Interviewer: The target is a pectinesterase inhibitor domain-containing protein from Actinidia, with this sequence: MTIRATSEHTKLAISMASKITTNSETASQLASIVGDCKDSYIDALDNLKEMMNALPSRDVGIMNSMLSAAIMDFSDCDDEFSGLNSPLLEFDAKLTKMTSNGLALIKLWSFIVVEVHIGC

The starting antibody Fv is: VH: EVQLVESGAEVKKPGASVKVSCKASGYSFTKRPITWVRQAPGQGLEWMGWINAGDGETNYAQRLQGRVTMTTDTSTSTAYMELRSLRSDDTAVYYCARIRPIGYYPPSGYYSPWGQGTLVTVSS VL: DIQMTQSPSSLSASVGDRVTITCRASQSISRWLNWYQQKPGKAPKLLISAKNRLRSGVPSRFSGSGSGTDFTLTISSLQPDDFATYYCQQSFDEPSTFGQGTKLEIK

This is the structural model for those sequences.
Amino acid sequence: MTIRATSEHTKLAISMASKITTNSETASQLASIVGDCKDSYIDALDNLKEMMNALPSRDVGIMNSMLSAAIMDFSDCDDEFSGLNSPLLEFDAKLTKMTSNGLALIKLWSFIVVEVHIGC
Amino acid sequence: EVQLVESGAEVKKPGASVKVSCKASGYSFTKRPITWVRQAPGQGLEWMGWINAGDGETNYAQRLQGRVTMTTDTSTSTAYMELRSLRSDDTAVYYCARIRPIGYYPPSGYYSPWGQGTLVTVSS
Amino acid sequence: DIQMTQSPSSLSASVGDRVTITCRASQSISRWLNWYQQKPGKAPKLLISAKNRLRSGVPSRFSGSGSGTDFTLTISSLQPDDFATYYCQQSFDEPSTFGQGTKLEIK
């Protein structure tokens, strides 16, 4: 899995969240929670972009911080649905796994040099 | 719904201590830090410190080192802030807030939601 | 510590006005600038994160811009509900710090 693939999947999650919040039949509580999830996904996209921007300088500290923040963004969405059925559950699970794999790869390569292994 | 609910207002004399509680609901309490921010009457926001609800790690504002202790009780999802050796200039509204990490160097982040605030009045 | 300086400290404006509040950091904070609104007797409320990310439920008349050291909050057409104090906060580095606030009052 690549960080670019993770960013594209996050865009799909944003699109799904947008469809849910703009549907006139969506209950107001659900629309409010999904709106917060959409905000979290936008934050995750920004964090993934900043991680990619840190590649040329090989700043492993920033790269770890940005990927960890993105994982937290996906987790925040799930936390708001505690006790409710989440229409975004499988998006959050997949995005978390993809981002965690990226974080593990960066940790593995920290002794050698951060290589470009997050290409398409 | 994510909520933080703080304990009630307190009136204290100089030299006393105060302990403010902050009960969290609607999210996984141990996954996010809790920060404390105070606001003296007519003044801006002053950061006091944070506590990581997961492992109990703390970081306190340098001006409050030695006088402040932050703790959590994970069984009740409650954070506590204790300020000792109170002075009249400690009169303020004390807010708790959840940190959502963003930025390059965690645990920096934005604060949402906030508790409703606890007025602590220190008067001789 | 990173110092955050807001200007103006206070501002009087009328309903319908375009309002601009600025925040300057003592060193670059990239995009990691947040804006809060606080009404009397209430806790601050997050309006905008990461310089320009409008929070859900916040009216679209609010917008943020800037980068590095200079940031701006804009209200395109002031409404009665917008009279409050506004704070910026950097979330780039620890300790996270706030501007001194900008009080927006009705003219």
């Amino acid at each position: 899995m690549t960080i670019r693939a993770t960013s594209e999947h996050t865009k799909l999650a944003i699109s799904m969240a947008s469809k849910i919040t703009t549907n006139s039949e969506t209950a107001s509580q659900l629309a409010s929670i999904v709106g917060d999830c959409k905000d979290s996904y936008i934050d995750a996209l920004d964090n993934l972009k900043e991680m990619m921007n840190a590649l040329p300088s090989r700043d492993v500290g920033i790269m770890n911080s940005m990927l960890s923040a993105a994982i937290m963004d996906f987790s925040d969405c799930d936390d708001e649905f505690s006790g409710l059925n989440s229409p975004l559950l499988e998006f959050d699970a997949k995005l978390t796994k993809m981002t965690s794999n990226g974080l593990a790869l960066i940790k593995l390569w920290s002794f050698i040099v951060v290589e470009v292994h997050i290409g398409c | 719904e994510v909520q933080l609910v703080e304990s009630g207002a307190e009136v204290k004399k100089p030299g006393a201590s105060v302990k403010v509680s902050c009960k969290a609901s609607g999210y996984s309490f141990t996954k996010r830090p809790i920060t404390w921010v105070r606001q003296a009457p007519g003044q801006g926001l002053e950061w006091m410190g944070w506590i990581n609800a997961g492992d109990g790690e703390t970081n306190y504002a340098q001006r409050l080192q030695g006088r402040v202790t932050m703790t959590t009780d994970t069984s009740t999802s409650t954070a506590y802030m204790e300020l000792r050796s109170l002075r009249s200039d400690d009169t303020a509204v004390y807010y708790c807030a959840r940190i959502r990490p963003i930025g390059y160097y965690p645990p920096s982040g934005y604060y949402s939601p906030w508790g409703q605030g606890t007025l602590v009045t220190v008067s001789s | 510590d990173i110092q955050m300086t807001q200007s103006p400290s206070s501002l009087s404006a009328s309903v319908g006005d375009r309002v601009t509040i600025t925040c300057r950091a003592s060193q670059s904070i990239s995009r990691w600038l947040n804006w809060y609104q606080q009404k009397p007797g209430k806790a601050p409320k997050l309006l905008i994160s990461a310089k320009n990310r409008l929070r859900s439920g916040v009216p679209s008349r609010f917008s943020g811009s800037g980068s590095g050291t200079d940031f701006t909050l804009t209200i395109s057409s002031l409404q009665p509900d917008d009279f409050a104090t506004y704070y910026c906060q950097q979330s780039f580095d620890e300790p996270s710090t706030f501007g001194q606030g900008t009080k927006l009052e009705i003219k």

Designer: All structures and binding outcomes here are predictions drawn from computer models, not measurements.

Interviewer: Numbering sequentially along the heavy chain (HC) and light chain (LC), what happens with HC Y27R + LC R31K + LC S56N + LC F92Y?

Designer: Predicted affinity increases, and this becomes the parent sequence. In CDR-L2, LC N56 keeps serine's contacts with target G35 and D39, and its longer amide adds hydrogen bonds to D36 and the S32 backbone. HC R27 grazes target D78 and D79, while HC E1 and V2 gain backbone hydrogen bonds to target E80. LC K31 preserves the salt bridge to target D46, and LC Y92 makes no steady contact. This candidate alone cannot apportion the credit.

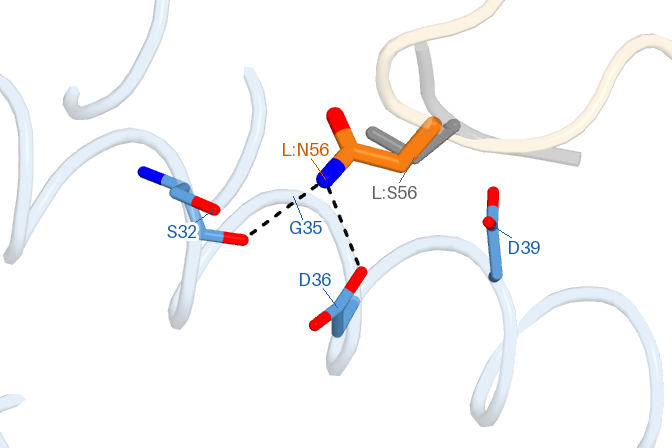
LC S56N beside target S32, G35, D36 and D39, with the old side chain gray, the new one orange and target residues blue. Throughout, dashed lines are the polar contacts of just the one model drawn; only those that persist from model to model count as bonds in the text.

Interviewer: What does HC P106N do in CDR-H3?

Designer: Predicted affinity is essentially unchanged, so the parent sequence stays. Proline rests against target S65, whereas asparagine finds no lasting partner. Elsewhere, HC Y110 stops packing against target D43 and LC K31 gains a salt bridge to target E50, which may even things out.

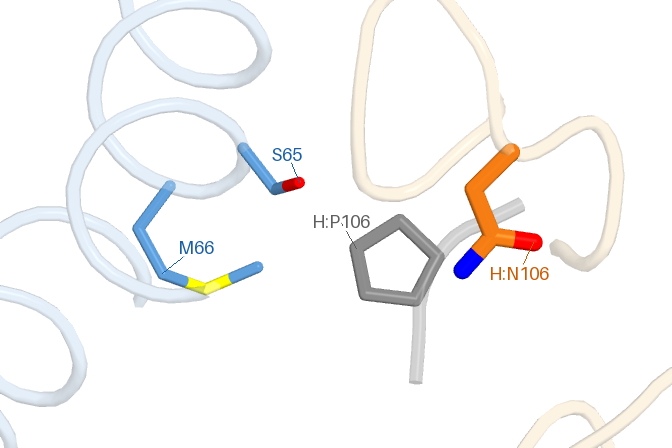
HC P106N with target S65 and M66.

Interviewer: And LC R55Y, in CDR-L2?

Designer: Predicted affinity decreases sharply, and no reliable bound arrangement emerges. The arginine forms salt bridges with target D39 and D43. Tyrosine can donate a hydrogen bond but has no positive charge, so it probably serves these neighboring carboxylates poorly.

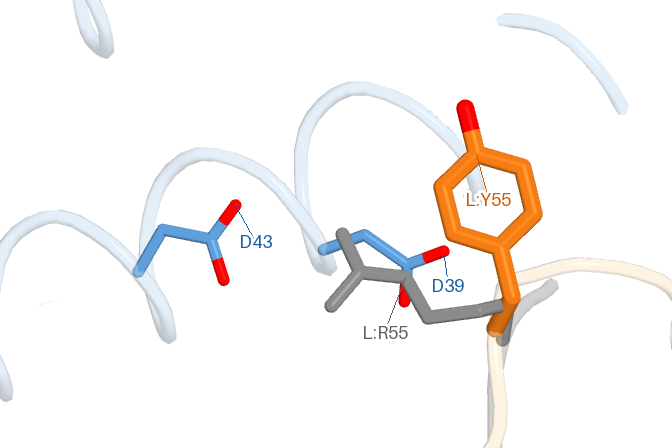
LC R55Y laid onto the parent sequence's pose, with target D39 and D43.

Interviewer: How about the same substitution in CDR-H3, HC R100Y?

Designer: There is a large decrease in predicted affinity, again without a trustworthy pose. HC R100 hydrogen-bonds to target S40 and pairs with D76. A flexible, charged side chain likely suits that acidic patch much better than a rigid, neutral ring.

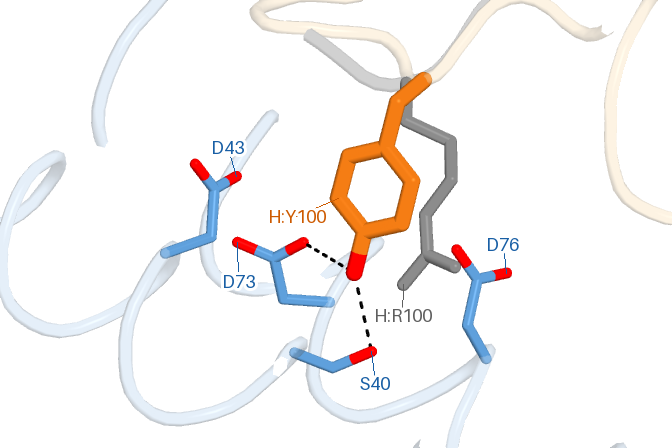
HC R100Y among target S40, D43, D73 and D76.

Interviewer: What if HC R27Y restores the original tyrosine in CDR-H1?

Designer: Predicted affinity decreases, so arginine stays. Either residue only brushes the target, arginine at D78 and D79 and tyrosine at D79, but the reversion also costs HC V2 its backbone hydrogen bond to target E80. This isolates HC R27 as helpful, perhaps because charge attracts without close contact.

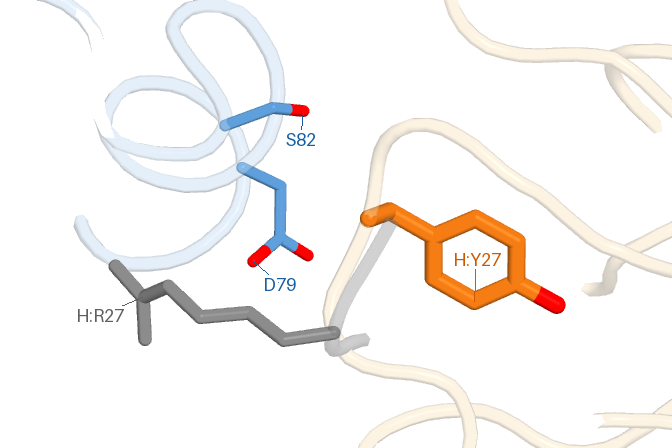
HC R27Y near target D79 and S82, with the old binder laid onto the new pose.

Interviewer: What comes of HC R98G + HC G103L + LC K31N + LC R53Y?

Designer: Predicted affinity decreases steeply, and the binder cannot be placed with confidence. In the parent sequence, HC R98 pairs with target D76, while LC K31 and R53 pair with target D46. All those charges go, and leucine adds bulk where HC G103 skims target M66. Lost attraction is plausible, but no single change can be blamed.

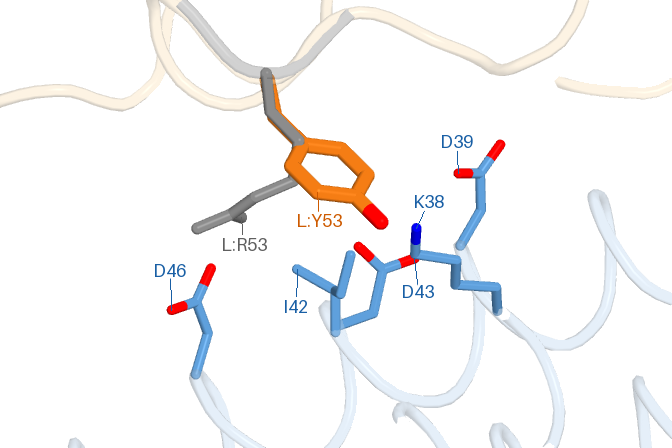
LC R53Y laid onto the parent sequence's pose, with target K38, D39, I42, D43 and D46.

Interviewer: How does LC W32R fare in CDR-L1?

Designer: It leaves predicted affinity about level and is not carried forward. Tryptophan lies against target E50, while arginine hardly reaches it and forms no salt bridge there. HC R32 does gain one with target D73. Evidently, a positive charge near an acid is no guarantee of improvement.

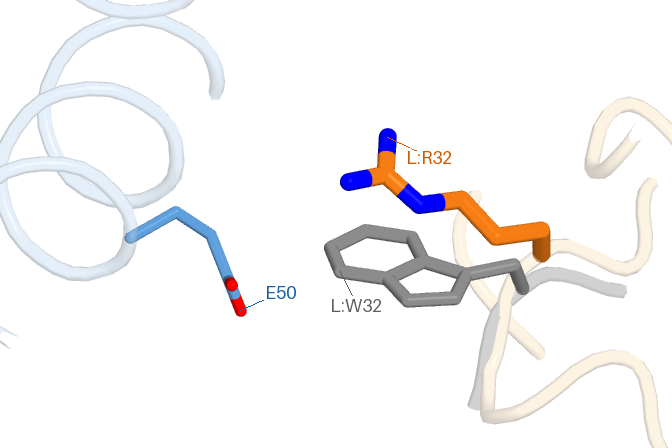
LC W32R beside target E50.

Interviewer: What about HC R27K + HC R98I + HC I102D + LC R53K?

Designer: A large decrease in predicted affinity follows, with no dependable pose. The lysines preserve charge, but HC R98I removes a partner for target D76, and HC I102D puts an acid where isoleucine packs against target D43. Repulsion is a reasonable suspect, though the changes are not separated.

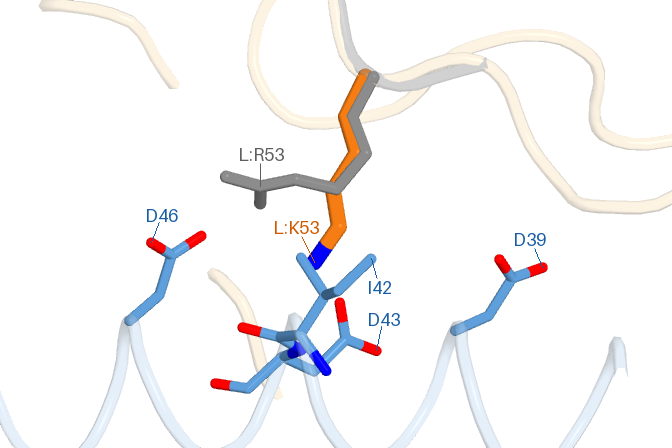
LC R53K laid onto the parent sequence's pose, with target D39, I42, D43 and D46.

Interviewer: And HC I102H on its own, in CDR-H3?

Designer: Predicted affinity increases, giving a new parent sequence. Histidine keeps isoleucine's packing against target D43, extends it to D46 and hydrogen-bonds to D46. Its ring offers both surface and a polar donor, which probably fits these aspartates better than plain hydrocarbon.

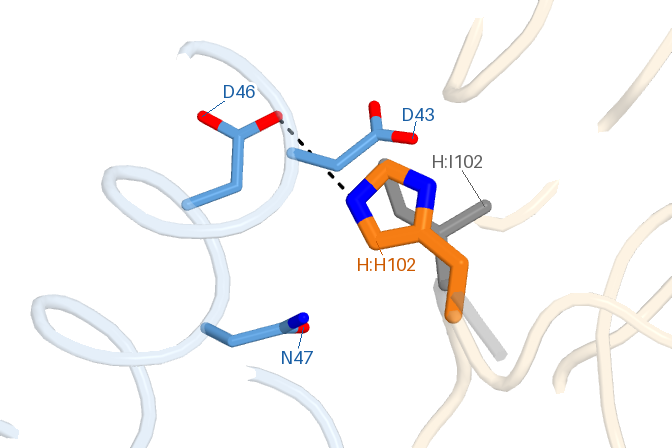
HC I102H with target D43, D46 and N47.

Interviewer: What follows from HC R32E in CDR-H1?

Designer: Predicted affinity decreases greatly, and the complex has no convincing pose. HC R32 lies against target M72 and forms a salt bridge with D76. Glutamate would presumably turn that attraction into repulsion.

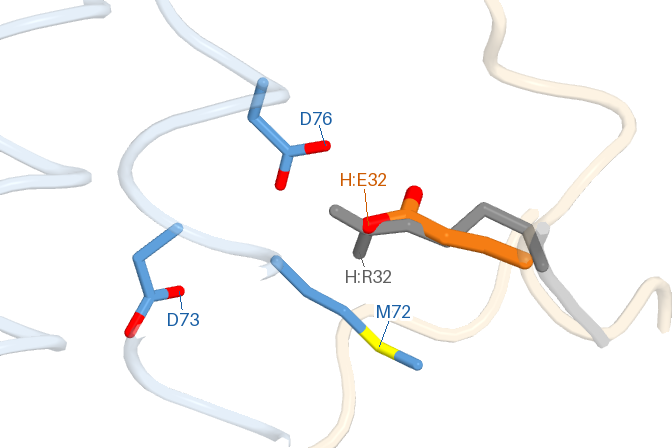
HC R32E laid onto the parent sequence's pose, with target M72, D73 and D76.

Interviewer: In the same loop, what does HC S28N do?

Designer: Predicted affinity hardly moves, so serine remains. Serine already touches and hydrogen-bonds to target D79. Asparagine adds hydrogen bonds to target S75 and engages D79 through the binder's backbone, as does HC R27. The extra bonds may simply replace ones made to water.

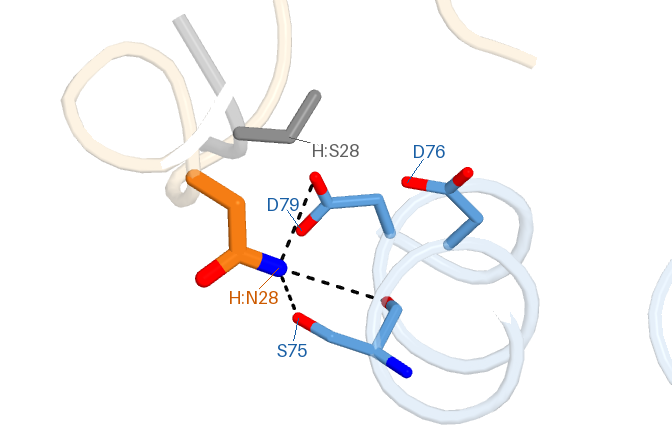
HC S28N near target S75, D76 and D79.

Interviewer: What is the result of HC Y110R in CDR-H3?

Designer: Predicted affinity decreases. Tyrosine packs against and hydrogen-bonds to target D43. Arginine makes salt bridges to D43 and D76, and others appear elsewhere, but HC R98 loses its bridge to target D76, and HC H102 loses its D43 packing and D46 hydrogen bond. The newcomer seems to compete with its neighbors.

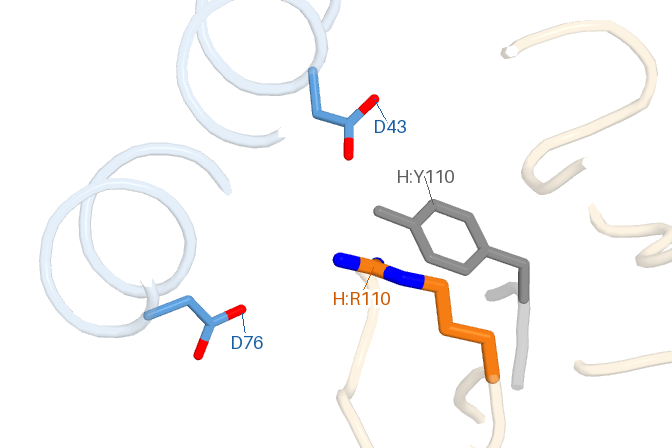
HC Y110R with target D43 and D76.

Interviewer: And HC S28R + HC P101L + HC Y104I + HC Y110G?

Designer: Here the decrease in predicted affinity is large. HC R28 gains a salt bridge to target D79, and HC L101 touches target M72 as proline does. However, HC I104 trades tyrosine's hydrogen bond to target E50 for packing on I62 and S65, and HC G110 gives up target D43. Links from HC R98, R100 and H102 to target E80, D76 and D46, respectively, also vanish, despite new bridges to D43. CDR-H3 may be unsettled, but the responsible change is unclear.

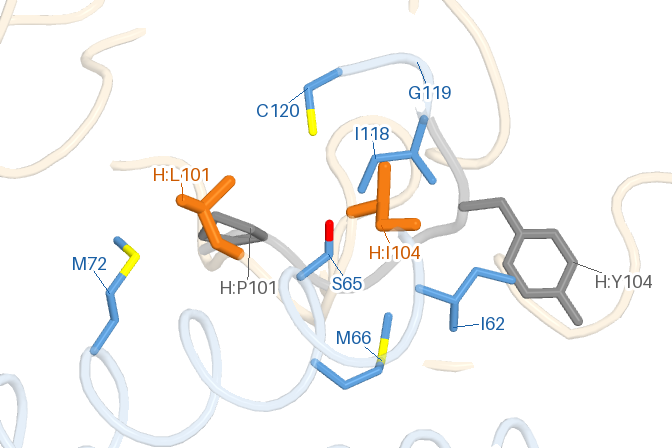
HC Y104I + HC P101L with target I62, S65, M66, M72, I118, G119 and C120, the old binder laid onto the new pose.

Interviewer: What does LC R53H do in CDR-L2?

Designer: It increases predicted affinity and joins the parent sequence. The salt bridge to target D46 goes, but histidine still packs against I42 and now touches and hydrogen-bonds to D39. HC R100 also gains salt bridges to target D43 and D73. The compact ring may let this whole acidic stretch sit better against the binder.

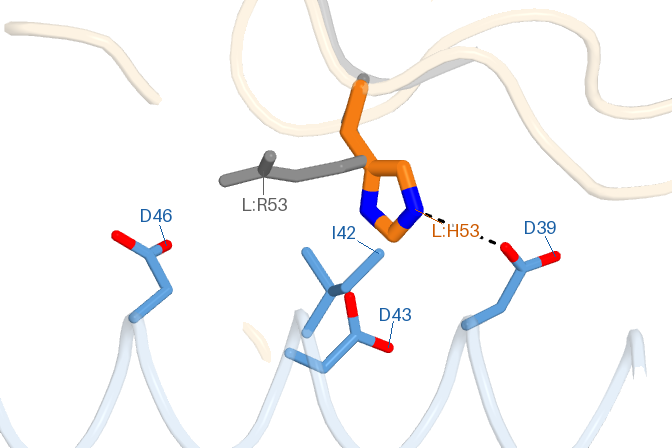
LC R53H with target D39, I42, D43 and D46.

Interviewer: Further along that loop, how does LC N56R fare?

Designer: Predicted affinity decreases substantially. Arginine keeps asparagine's contacts with the target S32 backbone, G35 and D39. It also packs against S32 and D36, adds a hydrogen bond to S32 and forms a salt bridge with D36. These contacts look favorable and do not explain the loss.

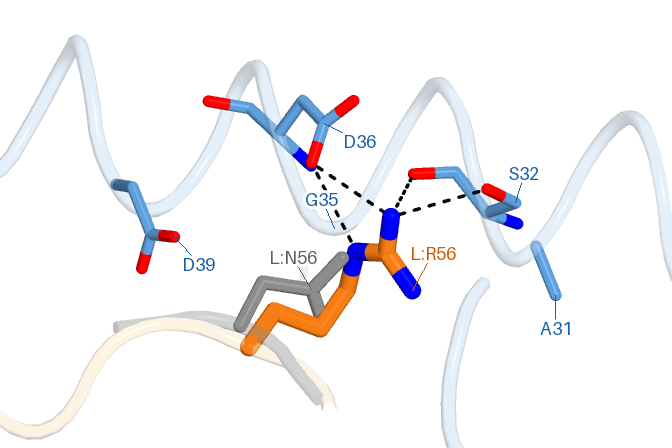
LC N56R with target A31, S32, G35, D36 and D39.

Interviewer: What happens with HC S28H + HC Y110A + LC R55T + LC N56W?

Designer: Together they decrease predicted affinity. LC T55 lacks arginine's bridges to target D39 and D43, HC A110 no longer reaches D43, and HC R100 lets go of target D73 and D76. LC W56 swaps hydrogen bonds to target S32 and D36 for packing against T21. HC H28 adds contacts with target S75 and D79, and such gains may cushion the losses, though none is isolated.

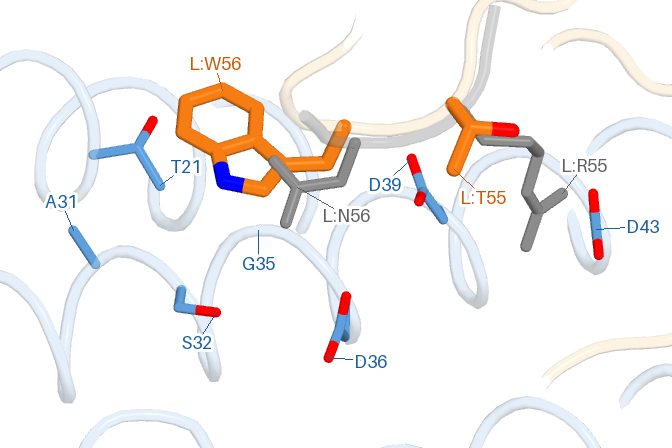
LC N56W + LC R55T with target T21, A31, S32, G35, D36, D39 and D43.

Interviewer: And LC R55L by itself?

Designer: Predicted affinity decreases heavily. Leucine still touches target D39 but cannot form the salt bridges to D39 and D43, and LC H53 stops packing against D39. Every neutral replacement here appears in a candidate with lower predicted affinity, suggesting that the charge matters, although the loss is milder in the combination containing threonine.

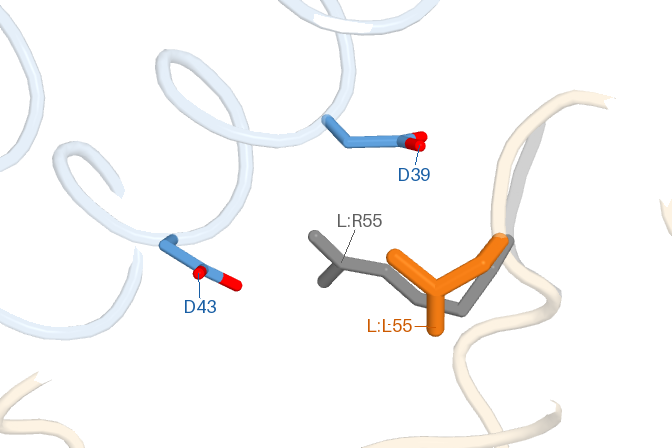
LC R55L beside target D39 and D43.

Interviewer: Which sequence is best overall?

Designer: The one carrying HC Y27R + HC I102H + LC R31K + LC R53H + LC S56N + LC F92Y. Its predicted affinity is far above the start's, and its interface is modeled with confidence: VH: EVQLVESGAEVKKPGASVKVSCKASGRSFTKRPITWVRQAPGQGLEWMGWINAGDGETNYAQRLQGRVTMTTDTSTSTAYMELRSLRSDDTAVYYCARIRPHGYYPPSGYYSPWGQGTLVTVSS VL: DIQMTQSPSSLSASVGDRVTITCRASQSISKWLNWYQQKPGKAPKLLISAKNHLRNGVPSRFSGSGSGTDFTLTISSLQPDDFATYYCQQSYDEPSTFGQGTKLEIK

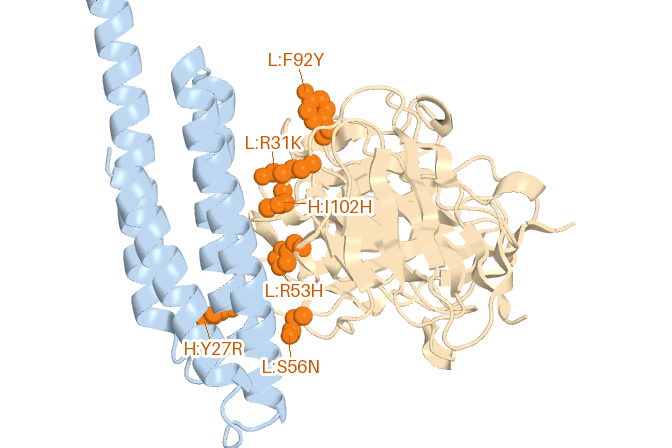
The whole final complex, with the target pale blue, the binder pale orange and side chains that differ from the start as orange spheres.

Interviewer: So what does this target want from a binder?

Designer: The predictions favor well-placed positive charges and hydrogen-bond donors along its acidic helices. Arginines carry the core: HC R100 meets target S40, D43, D73 and D76, HC R32 meets target M72 and D76, and LC R55 meets target D39 and D43. In the final model, HC R27, HC R98 and LC K31 extend the pairing to target D79, E80, and D46 and E50, respectively.

Between the charges, the predictions favor polar side chains that fit: histidine at HC 102 for target D46, histidine at LC 53 for target D39 and I42, tyrosine at HC 110 for target D43, and asparagine at LC 56 for target S32 and D36. HC 28, HC 106 and LC 32 each tolerate the single change tried.

They disfavor neutralizing or reversing the core arginines, and also adding arginine indiscriminately. At HC 110 and LC 56, it makes new salt bridges yet decreases predicted affinity.